# Shaping a minibinder against patatin like phospholipase domain containing 4

An arginine on an exposed strand stands out in this site on patatin like phospholipase domain containing 4, from Eutheria, amid many hydrophobic loop and helix residues. The starting binder was a 67-residue protein with three helices. All structures and effects described here came from computation, and none from experiment.

Target sequence: MKHINLSFAACGFLGIYHLGAASALYRHGRKLLKDVKAFAGASAGSLVATVLLTAPERIEECNEFTYKFAEEIRRQSFGALTPGYDFMARLRSGMDLILPANAHELAHNRLHVSITNTKTRQNYLVSKFSSREDLIKVLLASSFLPIYAGVKPVEYNGQKWVDGGLTNSLPILPVGRTVTISPFSGRLDISPQDKGQLNVYVNIAKQDMMLSVANLVRLNQALFPPSKRKMESLYQHGFGDAIKFLLKENWFE

Starting binder: MDLEKFKRTGKAIYRLMRKNGYEKAADYFYKIHEIYYDYFKSVGDLTEEQIKKGKSSIIKLQEELQK

Computed backbone of the complex, before any changes:
Amino acid sequence: MKHINLSFAACGFLGIYHLGAASALYRHGRKLLKDVKAFAGASAGSLVATVLLTAPERIEECNEFTYKFAEEIRRQSFGALTPGYDFMARLRSGMDLILPANAHELAHNRLHVSITNTKTRQNYLVSKFSSREDLIKVLLASSFLPIYAGVKPVEYNGQKWVDGGLTNSLPILPVGRTVTISPFSGRLDISPQDKGQLNVYVNIAKQDMMLSVANLVRLNQALFPPSKRKMESLYQHGFGDAIKFLLKENWFE
Amino acid sequence: MDLEKFKRTGKAIYRLMRKNGYEKAADYFYKIHEIYYDYFKSVGDLTEEQIKKGKSSIIKLQEELQK
């Protein structure tokens, strides 16, 4: 294997699909993961990329957190948009629980997190993390979808940041091959394979996505998580799609 | 991100969704897109009414997609 990067698309609660894919890569793609030079992602994709890089043995803890978080959202009258619900505080609590003390050291120069500057509206890929708190702030910034997650953007290094999915939802790194992972159907390395009626594609924040009923349903589920049973199905789907990818590339172990 | 390109991209996606039979979803998508345009134009300084409209449009899109 040579210069390989992994990139995880922005996806909200469809991050459970990413956890399925990451679990398959961890269990059946160990030689591949040892050779991966960089990890990249936006929003929930950046969270999964971070866990896969820094603490892959904690993927099951991430699953349980995601199911619990989704249940809390489903119990609200208007999901995360319910007045008084603090989406970002709940997300932070999960990161505090799961990320190891040295996560920033492991991520430094290997993890690339997509964020959007509110003033310049430019995308940045952040890869320098001087402390665990800095890493957490960057991941929170990457996941802060304005209006949905709150009003006040994340402050980091004297500037204000919002979700990277608004400007670069599936980061492609400049050197090597970037393997693309997304829970939305598209022309990607690891993604659901839908039979779209018209095979029409739209480009949204640098991600090529199929215009299909299935992808519209997924867009809804990203913000308004479906039942636990459906989320378990999404996990298995991501796992299976990653297995298919490993078999196709002759990287399956 | 160029604000004019952002606006044109949103209009293009809106038209594509309508052309392919997603008319009501397209309408709510575009309302949400307009609020994000306003968000970036004002550097995040939305009025309470704009925020309420944005939340309402997101909820309505979700309801339409559940059909």

In the starting model, the binder's Met1, Leu3 and Phe40 gathered around that arginine, the target's Arg121. Helix 1 ran past the target's Ile204 and Leu211, helix 2 met the loop from Leu145 to Ile147, and helix 3 reached Leu81 and Phe224. Each round applied swaps to the parent, the best design so far. Swapped positions always belong to the binder.

## Round 1: Positions 36 and 40

Tyr36Ile/Phe40Tyr made binding far less likely, by the model, and the variant could not be placed reliably. In the parent, Tyr36 lay against the target's Leu145 and Pro146 and hydrogen-bonded to the Pro146 backbone, while Phe40 sat among Thr116, Arg121, Val162 and Leu166. Isoleucine cannot make that bond, and tyrosine adds a hydroxyl to largely nonpolar surroundings, so either swap could have been responsible.

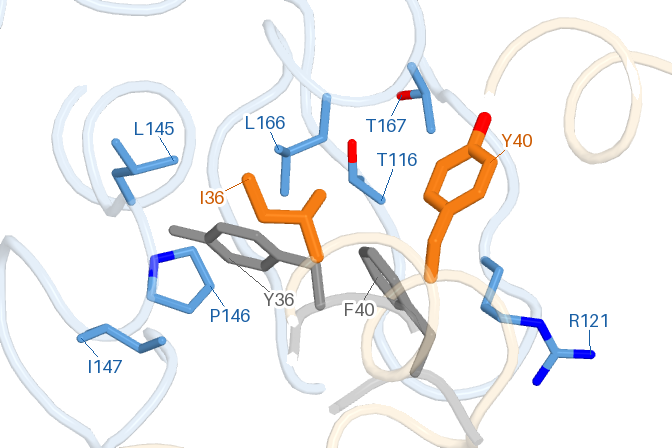
Phe40Tyr and Tyr36Ile near Arg121, Pro146 and Leu166, with old side chains gray, new ones orange and target residues blue. These views use one predicted model apiece and draw its polar contacts as dashes; the description keeps to bonds found in a majority of the models.

## Round 2: Positions 36 and 55

Tyr36Ser/Lys55His came out far behind in the prediction, again with no trustworthy placement. Serine keeps a hydroxyl but lacks tyrosine's ring and probably its reach to the target's Pro146. Lys55, in helix 3, had touched the target's Leu81, and its replacement may also have contributed.

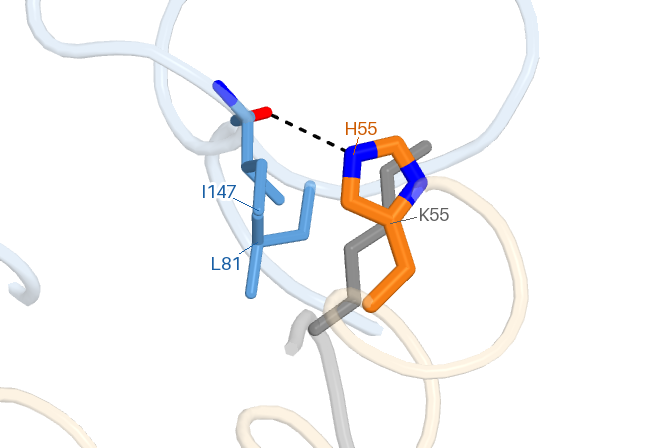
Lys55His beside the target's Leu81 and Ile147.

## Round 3: Positions 20 and 40

With Asn20Gln/Phe40Tyr, the modelled interaction got much weaker, and the binder's position was uncertain. Asn20, in helix 1, had rested on the target's Leu198 and Leu211. Glutamine is a modest extension, so suspicion fell on the Tyr40 hydroxyl shared with round 1, though neither round tested it alone.

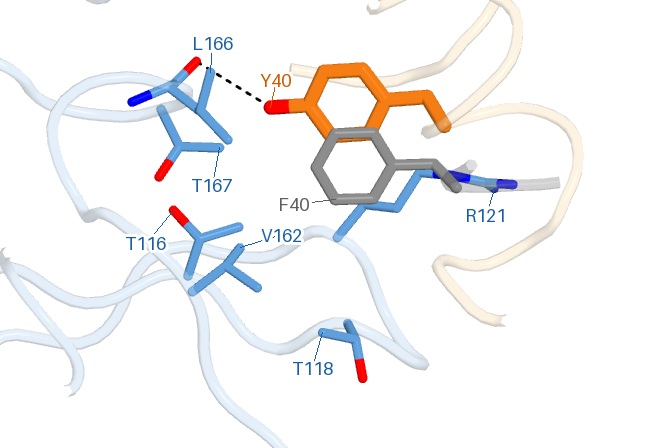
Phe40Tyr among the target's Thr116, Arg121, Val162 and Leu166.

## Round 4: Positions 9 and 16

Thr9Glu/Leu16Phe was predicted to bind more tightly and became the parent. In helix 1, Thr9 had no lasting contact, whereas Glu9 reached the target's Ile204. Leu16 had touched Val200, but Phe16 lay against Leu211, Ser212 and Leu216, a mostly hydrophobic patch that plausibly suited a broad ring.

Elsewhere, the binder's Met17 gained the target's Leu216, and Met1 and Tyr36 gained Leu166. Asn20 and Tyr22 left Leu211, and Met1 lost a hydrogen bond to Arg121 while keeping their backbone-to-backbone bond.

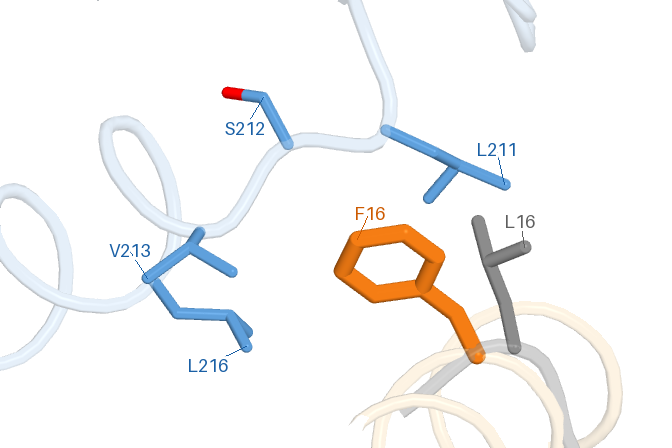
Leu16Phe near the target's Leu211, Ser212, Val213 and Leu216, with the old binder laid onto the new pose.

## Round 5: Positions 9 and 55

Glu9Thr/Lys55His was expected to hurt badly. Thr9 only grazed the target's Asn203 and Ile204. Lys55 rested on Ile147 in this parent; His55 kept that contact, added Leu81 and hydrogen-bonded to the Ile147 backbone. The binder's Tyr39 lost Val162, but the contacts hardly explained so large a decline.

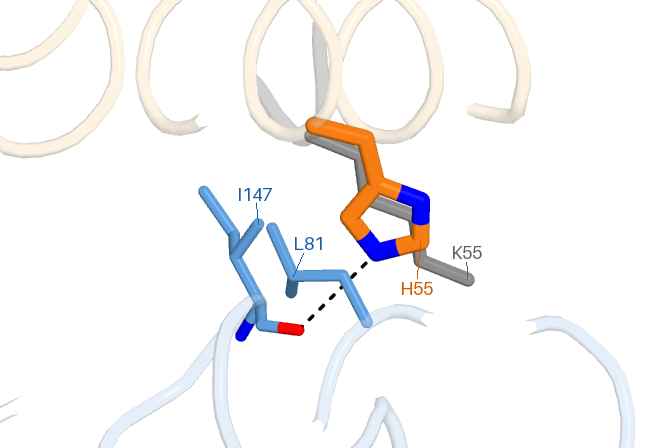
Lys55His next to the target's Leu81 and Ile147.

## Round 6: Positions 35 and 40

Ile35Tyr/Phe40Trp weakened the modelled interaction. In helix 2, Tyr35 met the target's Ile147 more fully than isoleucine had. Trp40 kept the neighbours of Phe40 but lost its backbone hydrogen bond to Arg121. The binder's Met1, Glu9 and Tyr36 also lost Leu166, Ile204 and Leu145, respectively, suggesting that the added bulk displaced the binder.

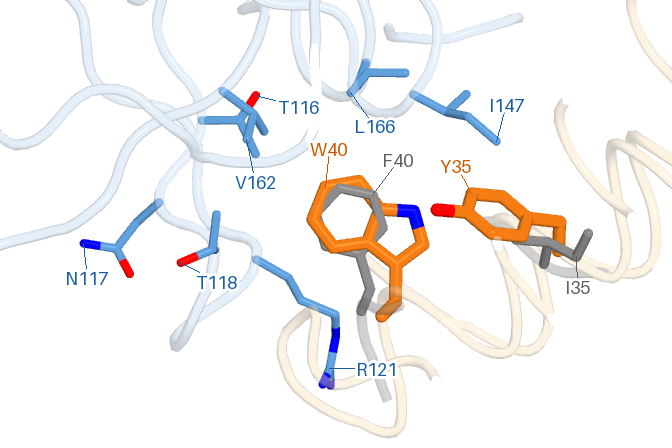
Phe40Trp and Ile35Tyr with the target's Thr116, Arg121, Ile147, Val162 and Leu166.

## Round 7: Positions 1 and 5

Met1Tyr/Lys5Tyr fell behind the parent in the prediction. Tyr1 still touched the target's Arg121 and Thr167 but lost Leu166 and the backbone pairing with Arg121, perhaps because a rigid ring fitted less easily than flexible methionine. Tyr5 preserved the hydrogen bonds of Lys5 to Asn203 and leaned against that residue, while the binder's Tyr39 lost Val162.

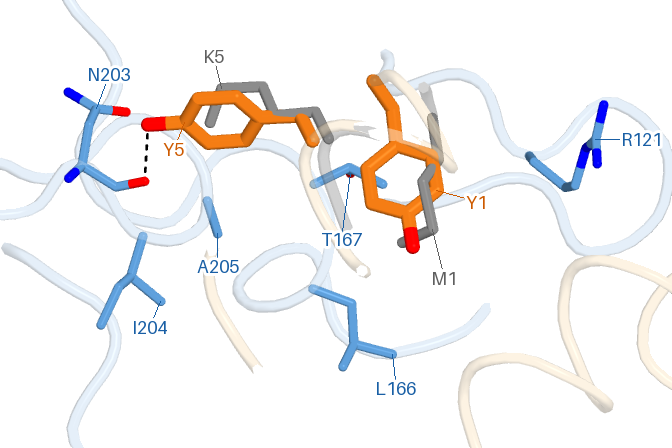
Met1Tyr and Lys5Tyr near the target's Arg121, Leu166, Thr167 and Asn203.

## Round 8: Positions 12 and 58

Ala12Gly/Ile58Arg left predicted binding about the same, and the parent stayed. Gly12 gave up a marginal contact with the target's Leu211. In helix 3, Arg58 kept isoleucine's contacts with Leu81 and Phe224 and added Leu223. Arginine's long aliphatic stem may have stood in for the hydrophobic side chain.

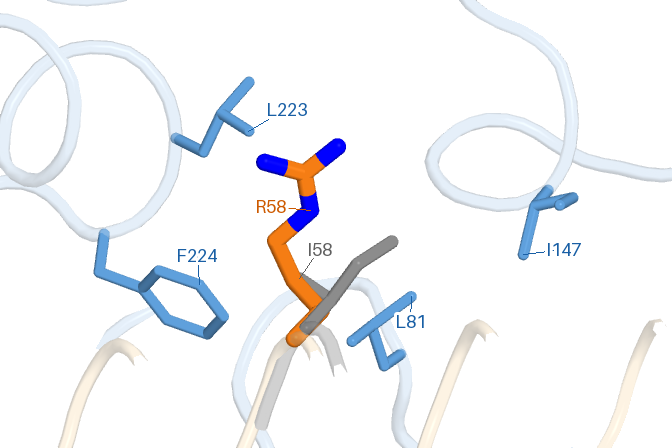
Ile58Arg among the target's Leu81, Ile147, Leu223 and Phe224.

## Round 9: Positions 1 and 65

Met1Trp/Leu65Gln was less likely to bind, by the model. Trp1 hydrogen-bonded to the backbone of the target's Leu166 but, like Tyr1, lost the nonpolar contact there and the backbone pairing with Arg121. Gln65 touched Asn220 as leucine had, while the binder's Gln62 lost Asn220 and Tyr36 lost Ile147. Both rings tried at position 1 thus seemed to unsettle the N-terminus.

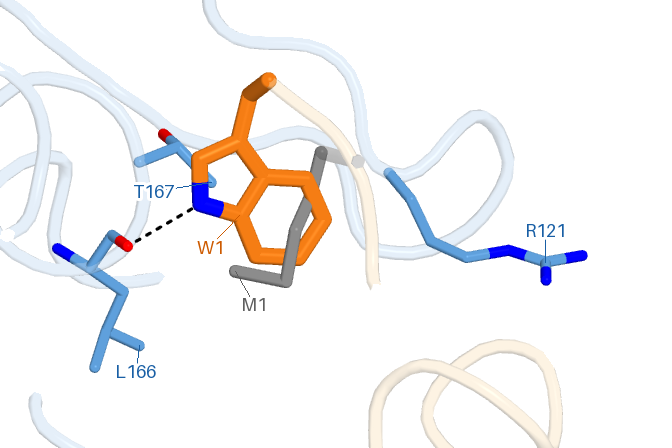
Met1Trp beside the target's Arg121, Leu166 and Thr167.

## Round 10: Positions 39 and 43

Tyr39Val/Val43Trp was predicted to bind more weakly. In the loop after helix 2, Val43 had touched the target's Lys119, and Trp43 spread from Thr118 to Arg121. Val39, however, lost tyrosine's contacts with Pro146 and Val162, and the binder's Met1 left Leu166. Wider coverage of a polar stretch may have been a poor exchange for hydrophobic contact.

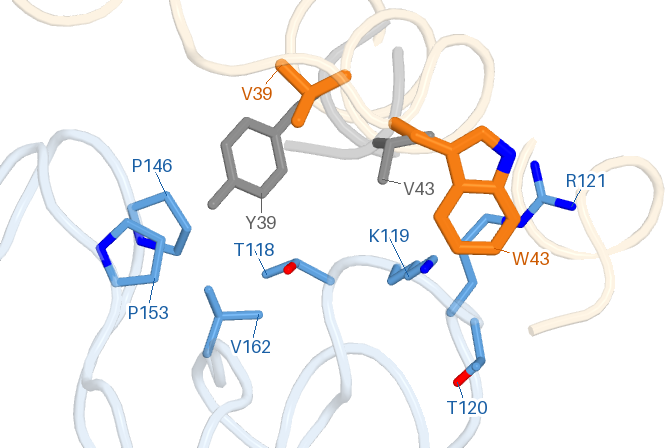
Val43Trp and Tyr39Val near the target's Thr118, Lys119, Arg121, Pro146 and Val162.

## Round 11: Positions 59 and 65

The modelled interaction got weaker with Ile59Val/Leu65Val. Both helix 3 positions kept their target partners, Phe78 and Leu81 for Val59 and Asn220 for Val65, so the contacts offered no explanation. Valine's smaller surface and lower helix propensity were possible causes.

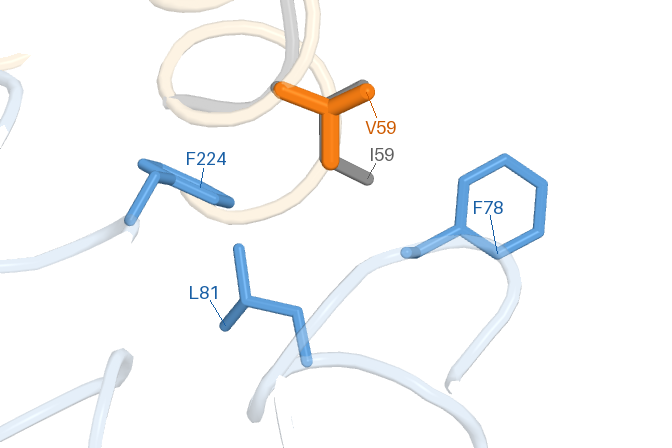
Ile59Val with the target's Phe78, Leu81 and Phe224.

## Round 12: Positions 9 and 55

Glu9Thr/Lys55Ala came out level in the prediction and was not kept. Thr9 lost the target's Ile204, and Ala55 only brushed Leu81 and Ile147. The binder's Phe16 shifted from Ser212 and Leu216 toward Leu198 and Val200, Tyr28 gained a hydrogen bond to Asn220, and Tyr36 lost Leu166.

This variant differed from that of round 5 only at position 55, which implicated histidine in the earlier decline. It also suggested that Phe16 mattered more than Glu9 in round 4.

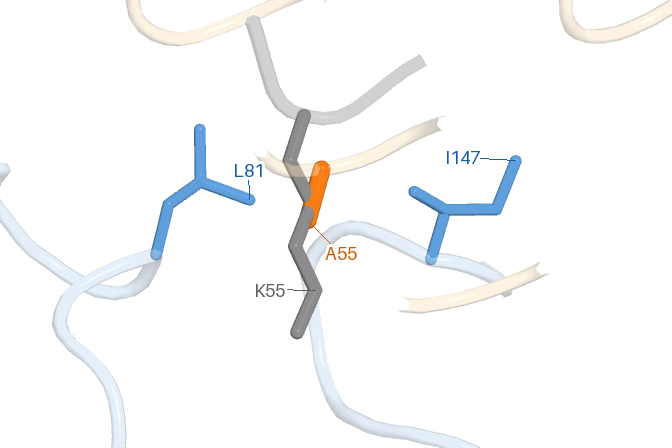
Lys55Ala beside the target's Leu81 and Ile147.

## Round 13: Positions 36 and 46

Tyr36Phe/Leu46Lys was far less likely to bind, by the model, which found no dependable arrangement. Phenylalanine lacks the hydroxyl that bonded to the backbone of the target's Pro146. Lys46 put a charge where a loop leucine had covered Ile147. Either change could have undermined the hold on this hydrophobic loop.

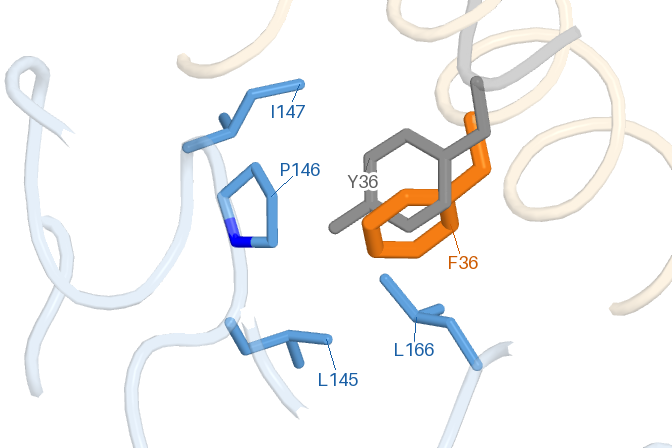
Tyr36Phe near the target's Leu145, Pro146, Ile147 and Leu166.

## Round 14: Positions 13 and 40

Ile13Lys/Phe40Val was expected to hurt severely, and no convincing complex emerged. Ile13, in helix 1, had rested on the target's Ile204, an unlikely partner for a charged side chain. Val40 was probably too small to span the space between Thr116, Arg121, Val162 and Leu166.

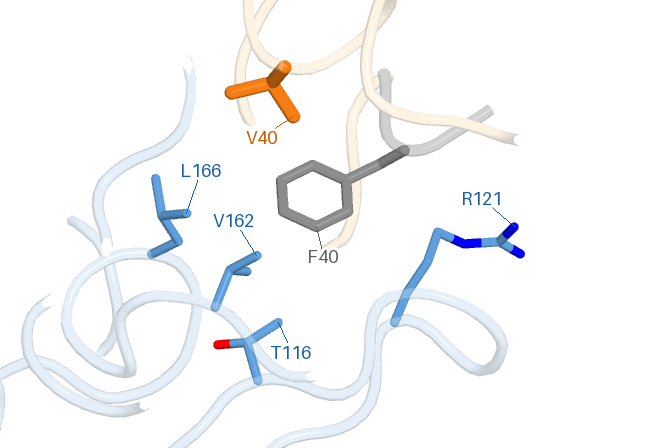
Phe40Val among the target's Thr116, Arg121, Val162 and Leu166, with the variant laid onto the earlier design's pose.

## Round 15: Positions 13 and 62

Ile13Tyr/Gln62Tyr came out behind in the prediction. Tyr13 kept the target's Ile204 and added Leu211 and a hydrogen bond to the Met210 backbone. In helix 3, Tyr62 kept Phe224 but lost glutamine's contact with Asn220. The binder's Phe16 also left Leu216 and Tyr36 left Leu166, so the new rings may have disturbed existing packing.

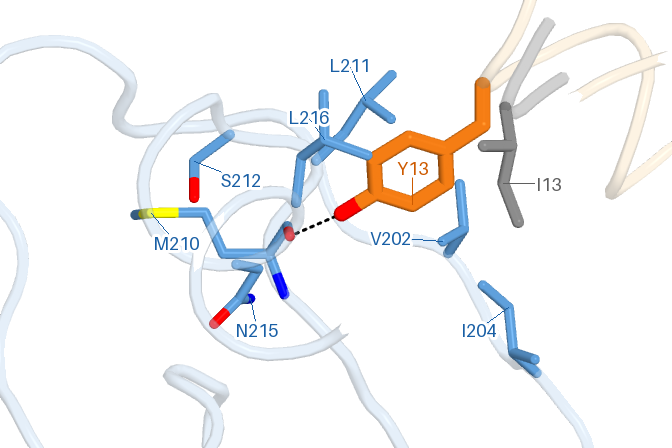
Ile13Tyr near the target's Ile204, Met210, Leu211 and Leu216.

## Round 16: Positions 3 and 59

For Leu3Ala/Ile59Pro, the model predicted weaker binding. Ala3 no longer reached the target's Arg121, and Pro59 kept Leu81 but lost Phe78; proline may also have distorted helix 3. The binder's Ser42 gained a backbone hydrogen bond to Arg121, but Tyr36 lost Ile147 and Leu166, and Val43 lost Lys119.

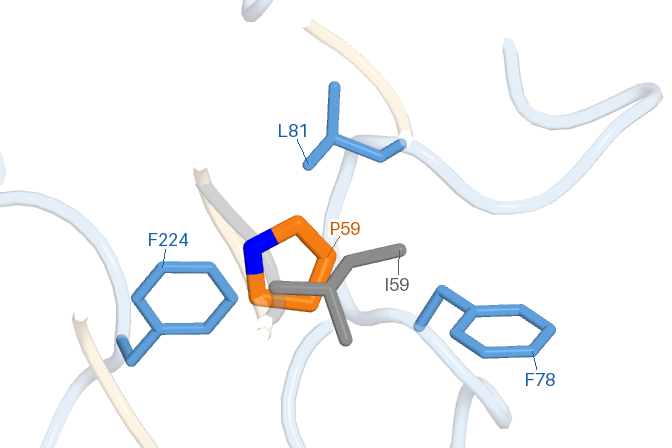
Ile59Pro with the target's Phe78, Leu81 and Phe224.

## Round 17: Positions 43 and 58

Val43Gly/Ile58Met strengthened the modelled interaction and became the parent. Gly43 only skimmed the target's Thr118 and Lys119, where valine had rested on Lys119. Met58 kept Leu81 and exchanged Phe224 for Ile147 and Tyr148, while the binder's Tyr36 lost Ile147 and Tyr39 lost Val162. Unbranched methionine may have fitted better between the target's hydrophobic loops, or glycine may have relaxed the binder's own loop; the swaps were not tested apart.

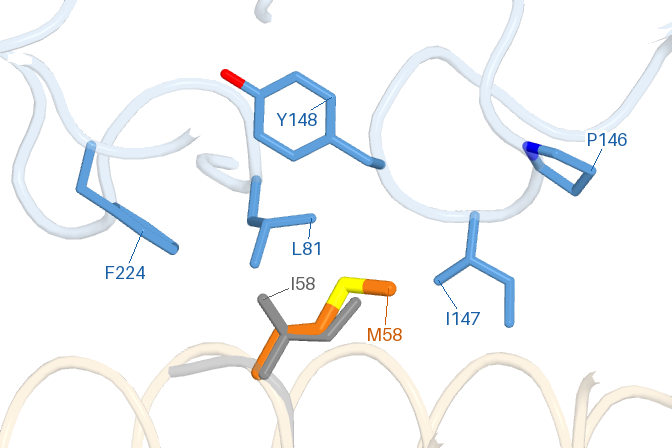
Ile58Met among the target's Leu81, Ile147, Tyr148 and Phe224.

## Round 18: Positions 33 and 48

His33Asn/Glu48Pro made no appreciable difference to predicted binding, so the parent remained. Neither position, in helices 2 and 3 respectively, had a lasting target contact before or after. The binder's Lys5 lost a hydrogen bond to the target's Asn203 at no evident cost.

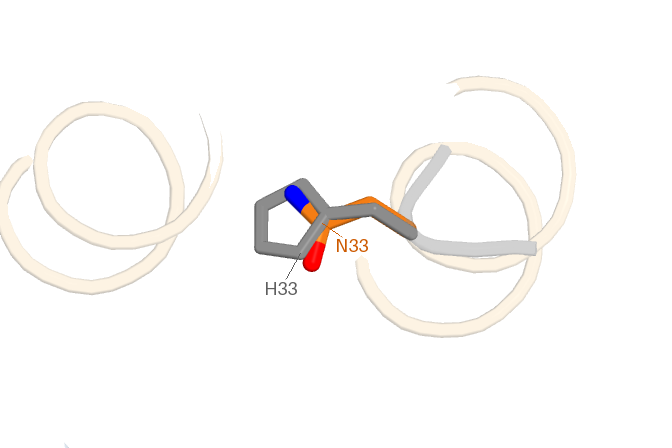
His33Asn, with no target residue close enough to be drawn.

## The resulting design

The best design came from round 17 and carried Thr9Glu/Leu16Phe/Val43Gly/Ile58Met. It was predicted to bind more tightly than the starting binder, with a confidently modelled interface.

Final binder: MDLEKFKREGKAIYRFMRKNGYEKAADYFYKIHEIYYDYFKSGGDLTEEQIKKGKSSMIKLQEELQK

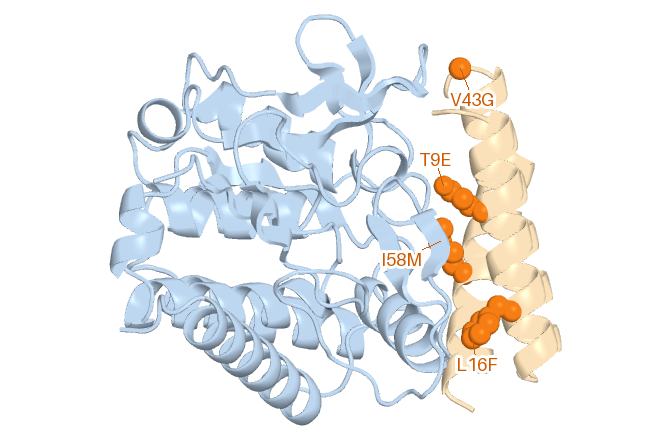
The whole final complex, with the target pale blue, the binder pale orange and side chains that differ from the start as orange spheres.

## What the target wants from a binder

Because swaps came in pairs, most single-position preferences remained inferences. The predictions favored a core of Tyr36, offering a ring and a hydroxyl to the target's Pro146 loop, and Phe40, filling the space beside Arg121 and Leu166. Every variant that replaced either fell behind. Nearby, they favored flexible Met1 and Leu3 at Arg121, and Tyr39 on Pro146.

Around this core, the model preferred hydrophobic side chains: Ile13 on the target's Ile204, Phe16 on Leu211 and Leu216, Leu46 on Ile147, Met58 between Leu81 and Tyr148, and Ile59 on Phe78 and Leu81. Position 43 could be as small as glycine, and positions 9, 12, 33 and 48 appeared tolerant.

The predictions argued against histidine at 55, large rings at 1, lysine at 13 or 46, and valine or proline at 59. Extra contacts often accompanied weaker predicted binding, so the model favored side chains that fitted while leaving Tyr36 and Phe40 in place.